# Fitting a helical minibinder to a GIY-YIG nuclease family protein

This site on a GIY-YIG nuclease family protein from a Dehalococcoidia bacterium poses a problem of mixed chemistry. Aromatic and proline rings offer nonpolar surface, but they lie among aspartates and exposed backbone groups that need polar partners. The binder, 79 residues long, has to meet both needs from two helices.

Target sequence: MKGSYVILIRLPKAQTITIGSLSDVYFPRGYYAYVGSALGGVESRLSHHLSRTKKRHWHIDYLLQKASITDIIIGESESRVECAIAQVLNSQFDSIPGFGSSDCRCPSHLFFTAEGKPMKSAIMKTLKSMAIPPKLIGLRGHQK

Starting binder: GLKARVESLERQLRVARSGMALRRRTLREVQAEARRNGSSRKIRGAIRYIRMVLRYLKRRYARLTRELARARRAYAASQ

Here is the predicted structure of the unmutated complex.
């Protein structure tokens, strides 16, 4: 299906990761949300991100080598809405500037909080406000 | 409404302030590590990145401060 997805991530240890052409990026310890879209197919794109043997193509692929996915939220849509989601999250959460946003004017597609719950409820509300029913998938069994 | 905008800007300023505090602490820690153990390419990269993020957050904080002042005046005028 076409649409947007949000990967919820836990990074247990602060670290610097070399992210392809983005160079060295410092990641604080904490909880992250990555916003992406796949108009060519969300299932195929997520299968790639979840693969342990994947070629690292997107910025998120590098981070996922070091971090654990806790949940995925999927919003089926015929159009790309990931930048609209990112704009809402940027008003509420800290971010990793430059991450995942080379194709748009957003400052970042990767958000984080050092404390407390992941950004799950904010993402669920955002999708509902766009009339996009969110689909939540828990992935604790996929942690590395 | 006008009140909701003020509250949103106040929240964004708190987030930016907290983000700057975190990066200032982190920068001090990484610089201290560099002094103790030498400055590897990865350490230099981390320092450069953290400084870039601080510059971004400082500019964002200044912009949000101006926007909040405008929003507060508009809300007060609507009372």
């Amino acid at each position: 299906m076409k649409g947007s997805y949000v990967i919820l991530i836990r990074l247990p240890k602060a670290q610097t990761i070399t992210i392809g052409s983005l160079s060295d990026v410092y990641f604080p310890r904490g909880y992250y949300a990555y916003v992406g879209s796949a108009l060519g197919g969300v299932e195929s794109r997520l299968s790639h991100h979840l693969s342990r043997t994947k070629k690292r193509h997107w910025h998120i692929d590098y981070l996922l080598q070091k971090a654990s996915i806790t949940d995925i939220i999927i919003g089926e849509s015929e159009s790309r809405v990931e930048c609209a989601i990112a704009q809402v999250l940027n008003s509420q959460f800290d971010s990793i500037p430059g991450f995942g946003s080379s194709d748009c004017r957003c400052p970042s597609h990767l958000f984080f909080t050092a404390e407390g719950k992941p950004m799950k409820s904010a993402i669920m509300k955002t999708l509902k406000s766009m009339a996009i029913p969110p689909k939540l998938i828990g992935l604790r069994g996929h942690q590395k | 409404g006008l009140k909701a905008r003020v509250e949103s800007l106040e929240r964004q300023l708190r987030v930016a302030r907290s983000g700057m505090a975190l990066r200032r602490r982190t920068l001090r820690e990484v610089q201290a590590e560099a002094r103790r153990n030498g400055s590897s390419r990865k350490i230099r990269g981390a320092i450069r990145y953290i400084r870039m993020v601080l510059r971004y957050l400082k500019r964002r904080y200044a912009r949000l401060t101006r926007e909040l002042a405008r929003a507060r005046r508009a809300y007060a005028a609507s009372q």

All structures here are models, and the effects on binding are predicted from them rather than measured. Each round is compared with the baseline, the best design up to that point. Changes always refer to the binder.

## Round 1: Q12M+R23A+K42M

This variant ranks far worse than the starting design. In the baseline, Gln12 rests against target Ser91, Arg23 forms a salt bridge with target Asp94 and hydrogen-bonds to the Ser95 backbone, and Lys42 bonds to the target's Thr16 backbone. Methionine and alanine side chains cannot make those bonds, which may be why the variant has no reliable placement.

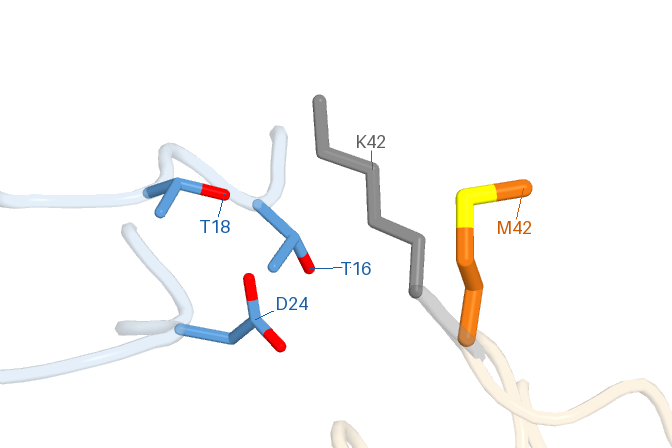
K42M near target Thr16, Thr18 and Asp24, overlaid on the baseline pose, with the old side chain gray, the new one orange and target residues blue. The close-ups each come from a single predicted structure, whose polar contacts are dashed; the text goes by what most predictions agree on, which may be fewer bonds.

## Round 2: I50W+R60N

The pair is predicted to bind much more weakly. In the baseline's second helix, Ile50 lies against target Tyr26 and Arg60 reaches the target's Asn90 backbone. Tryptophan may be too bulky and asparagine too short, but the binding mode is too uncertain to tell.

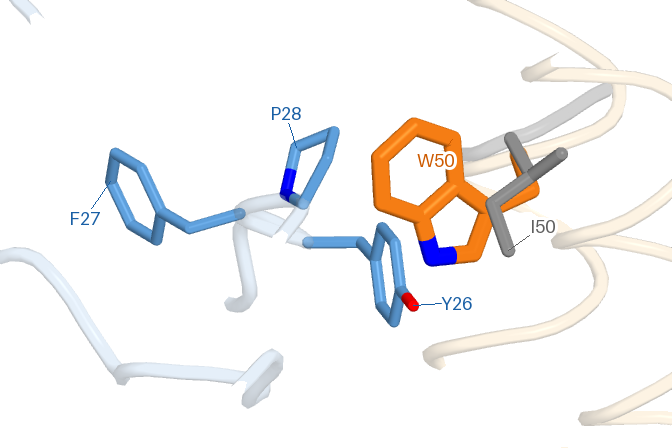
I50W overlaid on the baseline pose, beside target Tyr26, Phe27 and Pro28.

## Round 3: G19A+T26N

These first-helix changes rank better and become the baseline. Gly19 only grazes target Asp94, whereas Ala19 settles against it. Asn26 keeps the threonine's contact with target Tyr26. Binder Lys42 stops packing against Thr16 but retains its hydrogen bond. Alanine plausibly fills a small gap and steadies the helix, though neither change is tested alone.

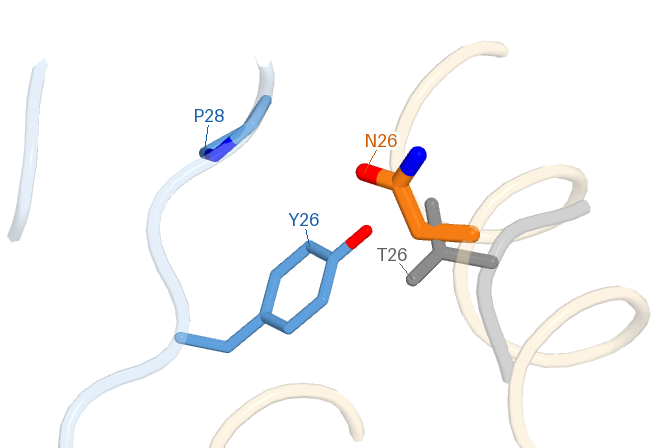
T26N beside target Tyr26 and Pro28.

## Round 4: V53Y+Y56M

The ranking is essentially unchanged, so the baseline stays. Both second-helix positions keep touching target Pro97, and Tyr53 adds hydrogen bonds to target Asp94 and the Ser95 backbone. Binder Arg23 meanwhile loses its own bond to that backbone, so the tyrosine may partly be taking over a job already done.

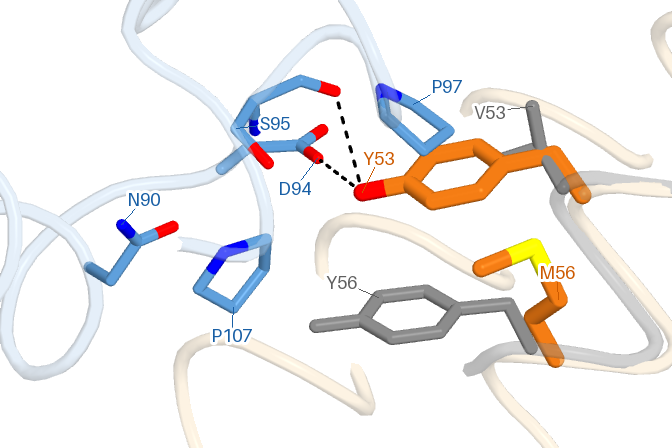
V53Y+Y56M among target Asn90, Asp94, Ser95, Pro97 and Pro107.

## Round 5: V30Y+Y49I+I50W

Predicted binding is far weaker. Binder Val30, Tyr49 and Ile50 all touch target Tyr26 in the baseline, with Tyr49 also covering Val25. Adding two large rings while removing another probably spoils the fit around that tyrosine, although the model gives no trustworthy arrangement to inspect.

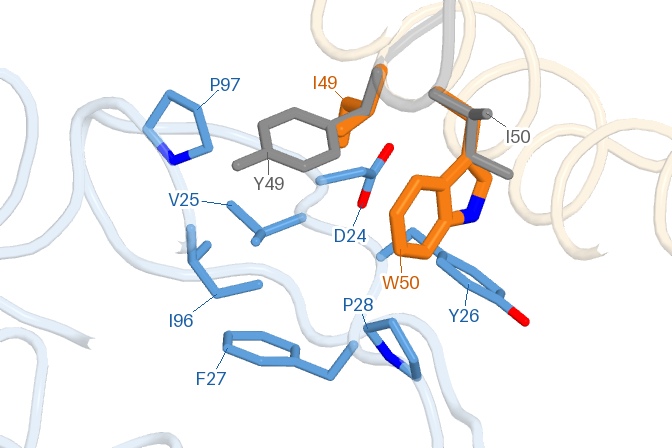
Y49I+I50W overlaid on the baseline pose, near target Val25, Tyr26 and Pro97.

## Round 6: Q12Y+E29D+K42N

This combination ranks far worse, and its position on the target is unresolved. It enlarges the residue against target Ser91 and shortens Glu29, which only brushes target Tyr26. Asparagine at 42 can donate a hydrogen bond, but may lack lysine's reach to the Thr16 backbone.

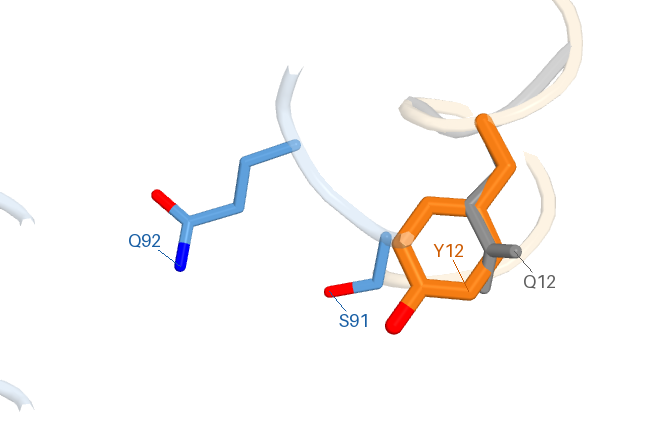
Q12Y overlaid on the baseline pose, beside target Ser91 and Gln92.

## Round 7: Q12I+R48K+Y49K

The variant falls far below the baseline in rank, with no dependable binding mode. R48K looks mild, preserving the charge of a residue that scarcely meets target Ser23. Likelier liabilities are branched isoleucine beside target Ser91, and a flexible, charged lysine replacing the ring over target Val25 and Tyr26.

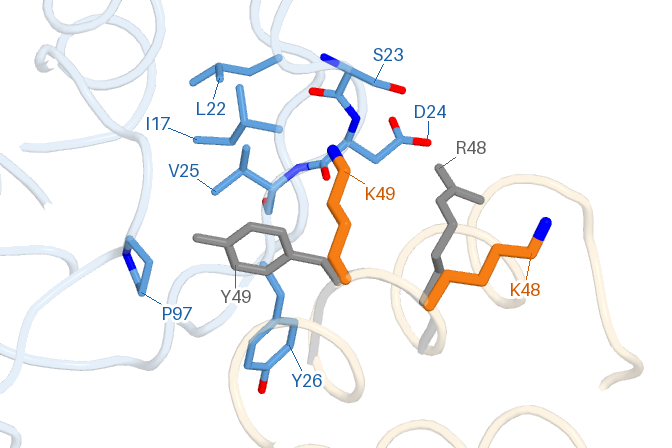
R48K+Y49K overlaid on the baseline pose, near target Ser23, Val25 and Tyr26.

## Round 8: E29Q+K42M+Y49L

Much weaker binding is predicted, and the model cannot place the binder with confidence. E29Q neutralizes a residue with little target contact. Methionine gives up the amine that bonds to the target's Thr16 backbone, while leucine offers Val25 and Tyr26 a nonpolar surface without a flat ring. Either loss could matter.

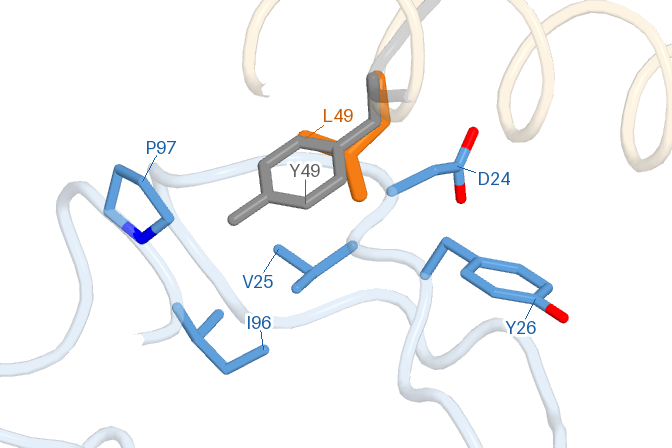
Y49L overlaid on the baseline pose, near target Val25, Tyr26 and Pro97.

## Round 9: V15P+A19W+I50M

This set ranks worse. Pro15 loses valine's contacts with target Gln92 and Phe93, and proline tends to distort a helix. Trp19 spreads across both residues as well as Asp94, and Met50 stays against target Tyr26. Binder Lys42 regains its packing against Thr16, but Leu22 leaves target Pro28, suggesting that the first helix sits less well.

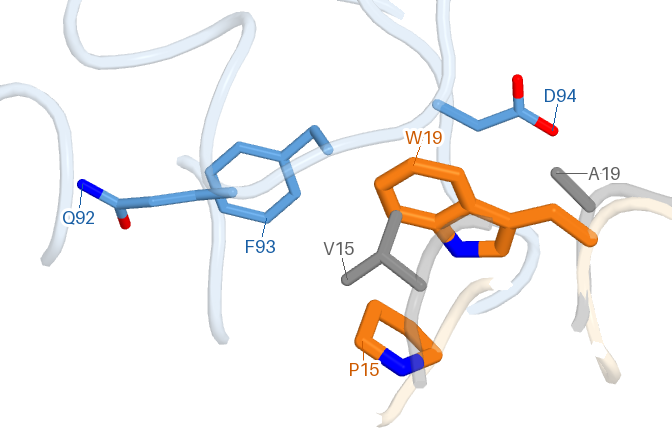
V15P+A19W beside target Gln92, Phe93 and Asp94.

## Round 10: R11D+K42Q+Y49L

The result ranks far worse and yields no credible complex. R11D reverses a charge at the fringe, near target Ser91. Glutamine is a shorter, neutral substitute for the lysine at target Thr16, and leucine again removes the ring from Val25 and Tyr26. Positions 42 and 49 changed together in round 8 too, so their effects remain entangled.

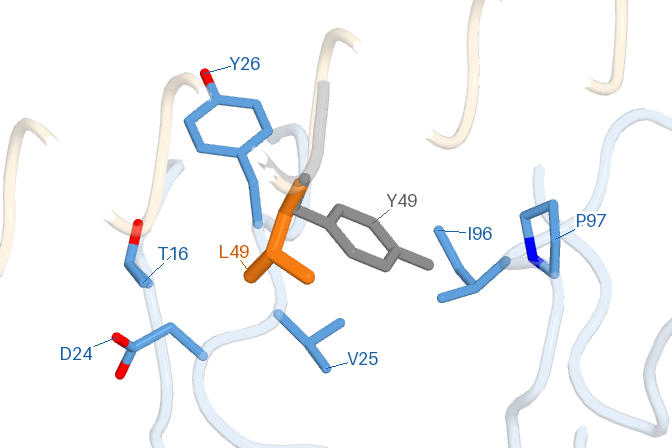
Y49L overlaid on the baseline pose, with target Thr16, Val25 and Tyr26.

## Round 11: S18E+N26S+A71V

These changes are predicted to bind far more weakly. Positions 18 and 71 have no lasting target contact before or after, and Ser26 still touches target Tyr26. Elsewhere, binder Arg41 loses its salt bridge to Asp24, Ala46 leaves Thr16, and Lys42 trades its Thr16 hydrogen bond for simple packing. The local contacts do not explain why this end loosens.

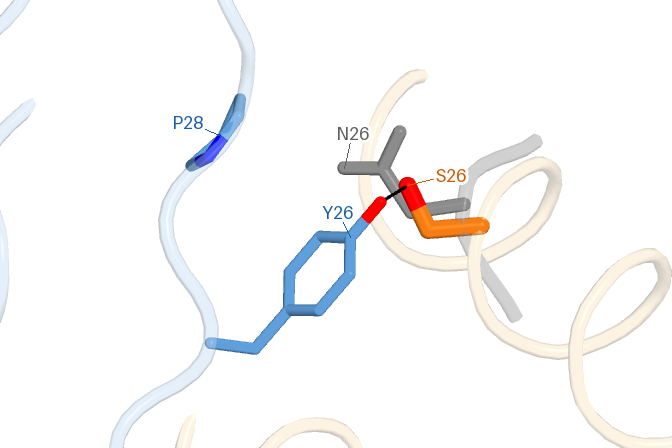
N26S beside target Tyr26 and Pro28.

## Round 12: S39A+I43V+Y49H

This trio ranks better and is carried forward as the baseline. Neither loop position 39 nor helix position 43 engages the target steadily, before or after. Tyr49 lay against target Val25 and Tyr26; His49 keeps the Val25 contact and hydrogen-bonds to the Tyr26 backbone. Binder Lys42 also packs against Thr16 again. A compact ring with a polar nitrogen seems well suited to this strand, though the other changes may help indirectly.

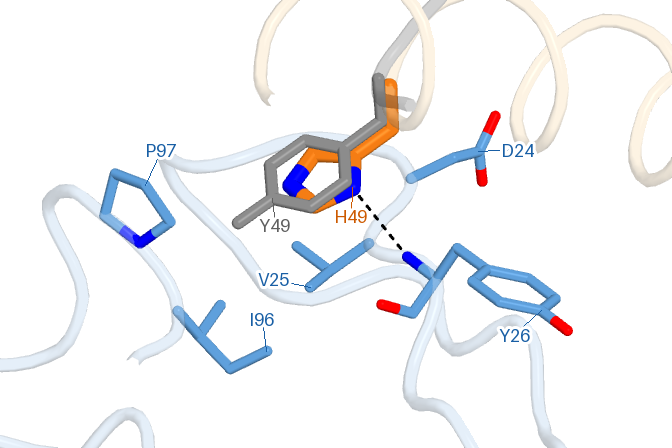
Y49H near target Val25, Tyr26 and Pro97.

## Round 13: A46Q+V53T

The pair ranks far worse. Ala46 fits against target Thr16 and Tyr26, whereas Gln46 hydrogen-bonds to Thr16 and loses Tyr26. Thr53 keeps valine's contact with target Pro97. Binder Lys42 and His49 both lose their bonds to the target backbone, perhaps because the longer glutamine pushes the helix away from the strands.

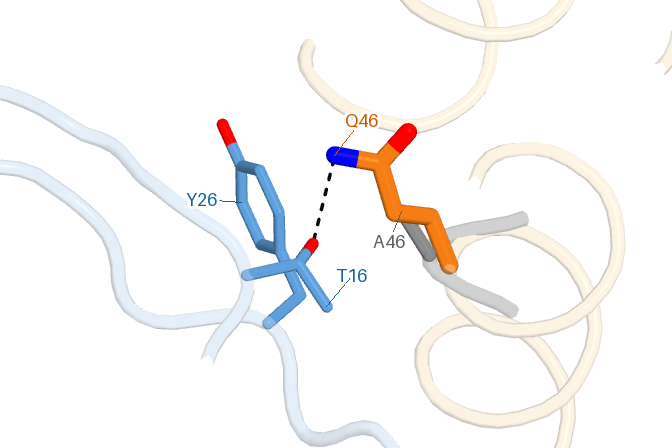
A46Q beside target Thr16 and Tyr26.

## Round 14: V15I+A46V+H49N

Binding is predicted to be much weaker, with no settled orientation. Isoleucine adds bulk at target Phe93, and valine may crowd the space alanine occupies by target Thr16 and Tyr26. Asparagine could mimic histidine's hydrogen bond, but has no ring to lay against Val25.

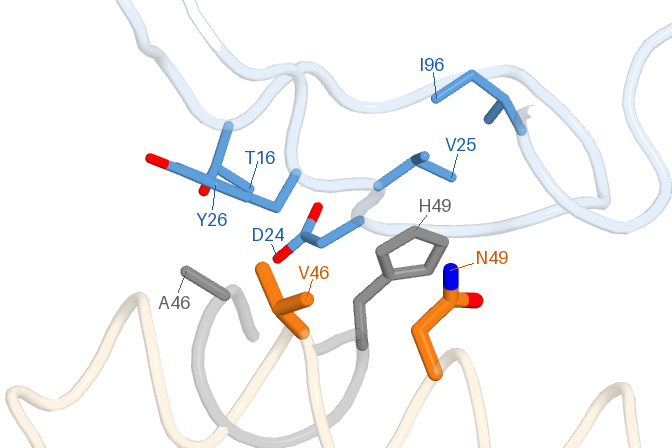
A46V+H49N near target Thr16, Val25 and Tyr26.

## Round 15: Q12F+R41H+I50K

This variant ranks far worse, and its docking is uncertain. Baseline Arg41 hydrogen-bonds to target Thr18 and pairs with Asp24, which a shorter, mostly neutral histidine is unlikely to reproduce. The other changes put a bulky ring by target Ser91 and a charge at the nonpolar contact with Tyr26.

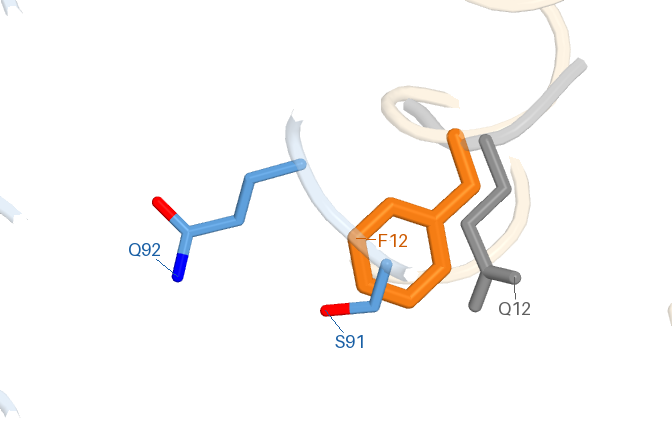
Q12F overlaid on the baseline pose, beside target Ser91 and Gln92.

## Round 16: A19Y+L22Y+R41V

The prediction is for far weaker binding. Tyr19 keeps target Asp94, adds Phe93 and hydrogen-bonds to Thr113, while Tyr22 preserves leucine's contacts with Pro28 and Phe112. Binder Arg23 and Met52 also pick up target Pro28 and Pro97, respectively. However, Val41 loses arginine's bonds to Thr18 and Asp24, and binder Lys42 loses its Thr16 backbone bond. The added contacts apparently cannot replace those polar anchors.

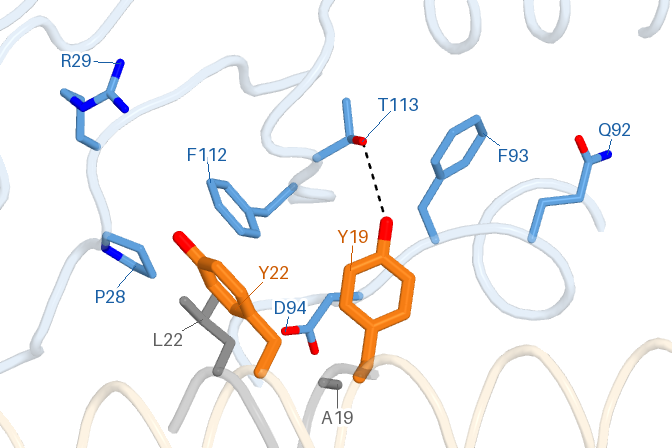
A19Y+L22Y near target Pro28, Phe93, Asp94, Phe112 and Thr113.

## The resulting design

The best design comes from round 12 and carries G19A+T26N+S39A+I43V+Y49H. It ranks far better than the start, and its interface is modelled with confidence.

Final binder: GLKARVESLERQLRVARSAMALRRRNLREVQAEARRNGASRKVRGAIRHIRMVLRYLKRRYARLTRELARARRAYAASQ

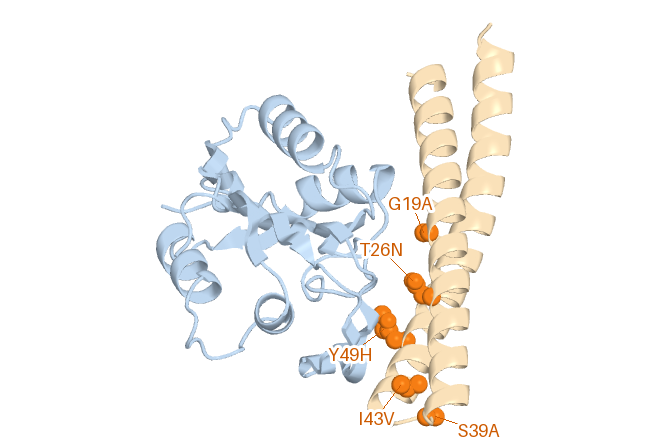
The whole complex, with the target pale blue, the binder pale orange and side chains that differ from the start as orange spheres.

## What this target wants

Because changes always came in groups, preferences at single positions are inferences.

Along the target's strands, the predictions favor long, positively charged side chains: binder Arg41 for Thr18 and Asp24, and Lys42 for the Thr16 backbone. Every variant that loses the lysine's bond ranks far worse. Nearby they favor a small Ala46, a nonpolar Ile50 against target Tyr26, and a ring at 49, with histidine in the best design.

On the first helix, the favored set is Gln12 at target Ser91, Val15 at Phe93, a small Ala19 at Asp94, Leu22 at Pro28 and Phe112, and Asn26 at Tyr26. Binder Arg23 supplies the charge for Asp94, and Arg60 reaches the Asn90 backbone. Positions 53 and 56 cover target Pro97 and appear more tolerant.

The predictions argue against proline in the first helix, nonpolar or aromatic replacements at 12, extra bulk at 46, tryptophan or lysine at 50, and losing the ring at 49. They also give little reward for new contacts that come at the expense of existing hydrogen bonds to the target's backbone.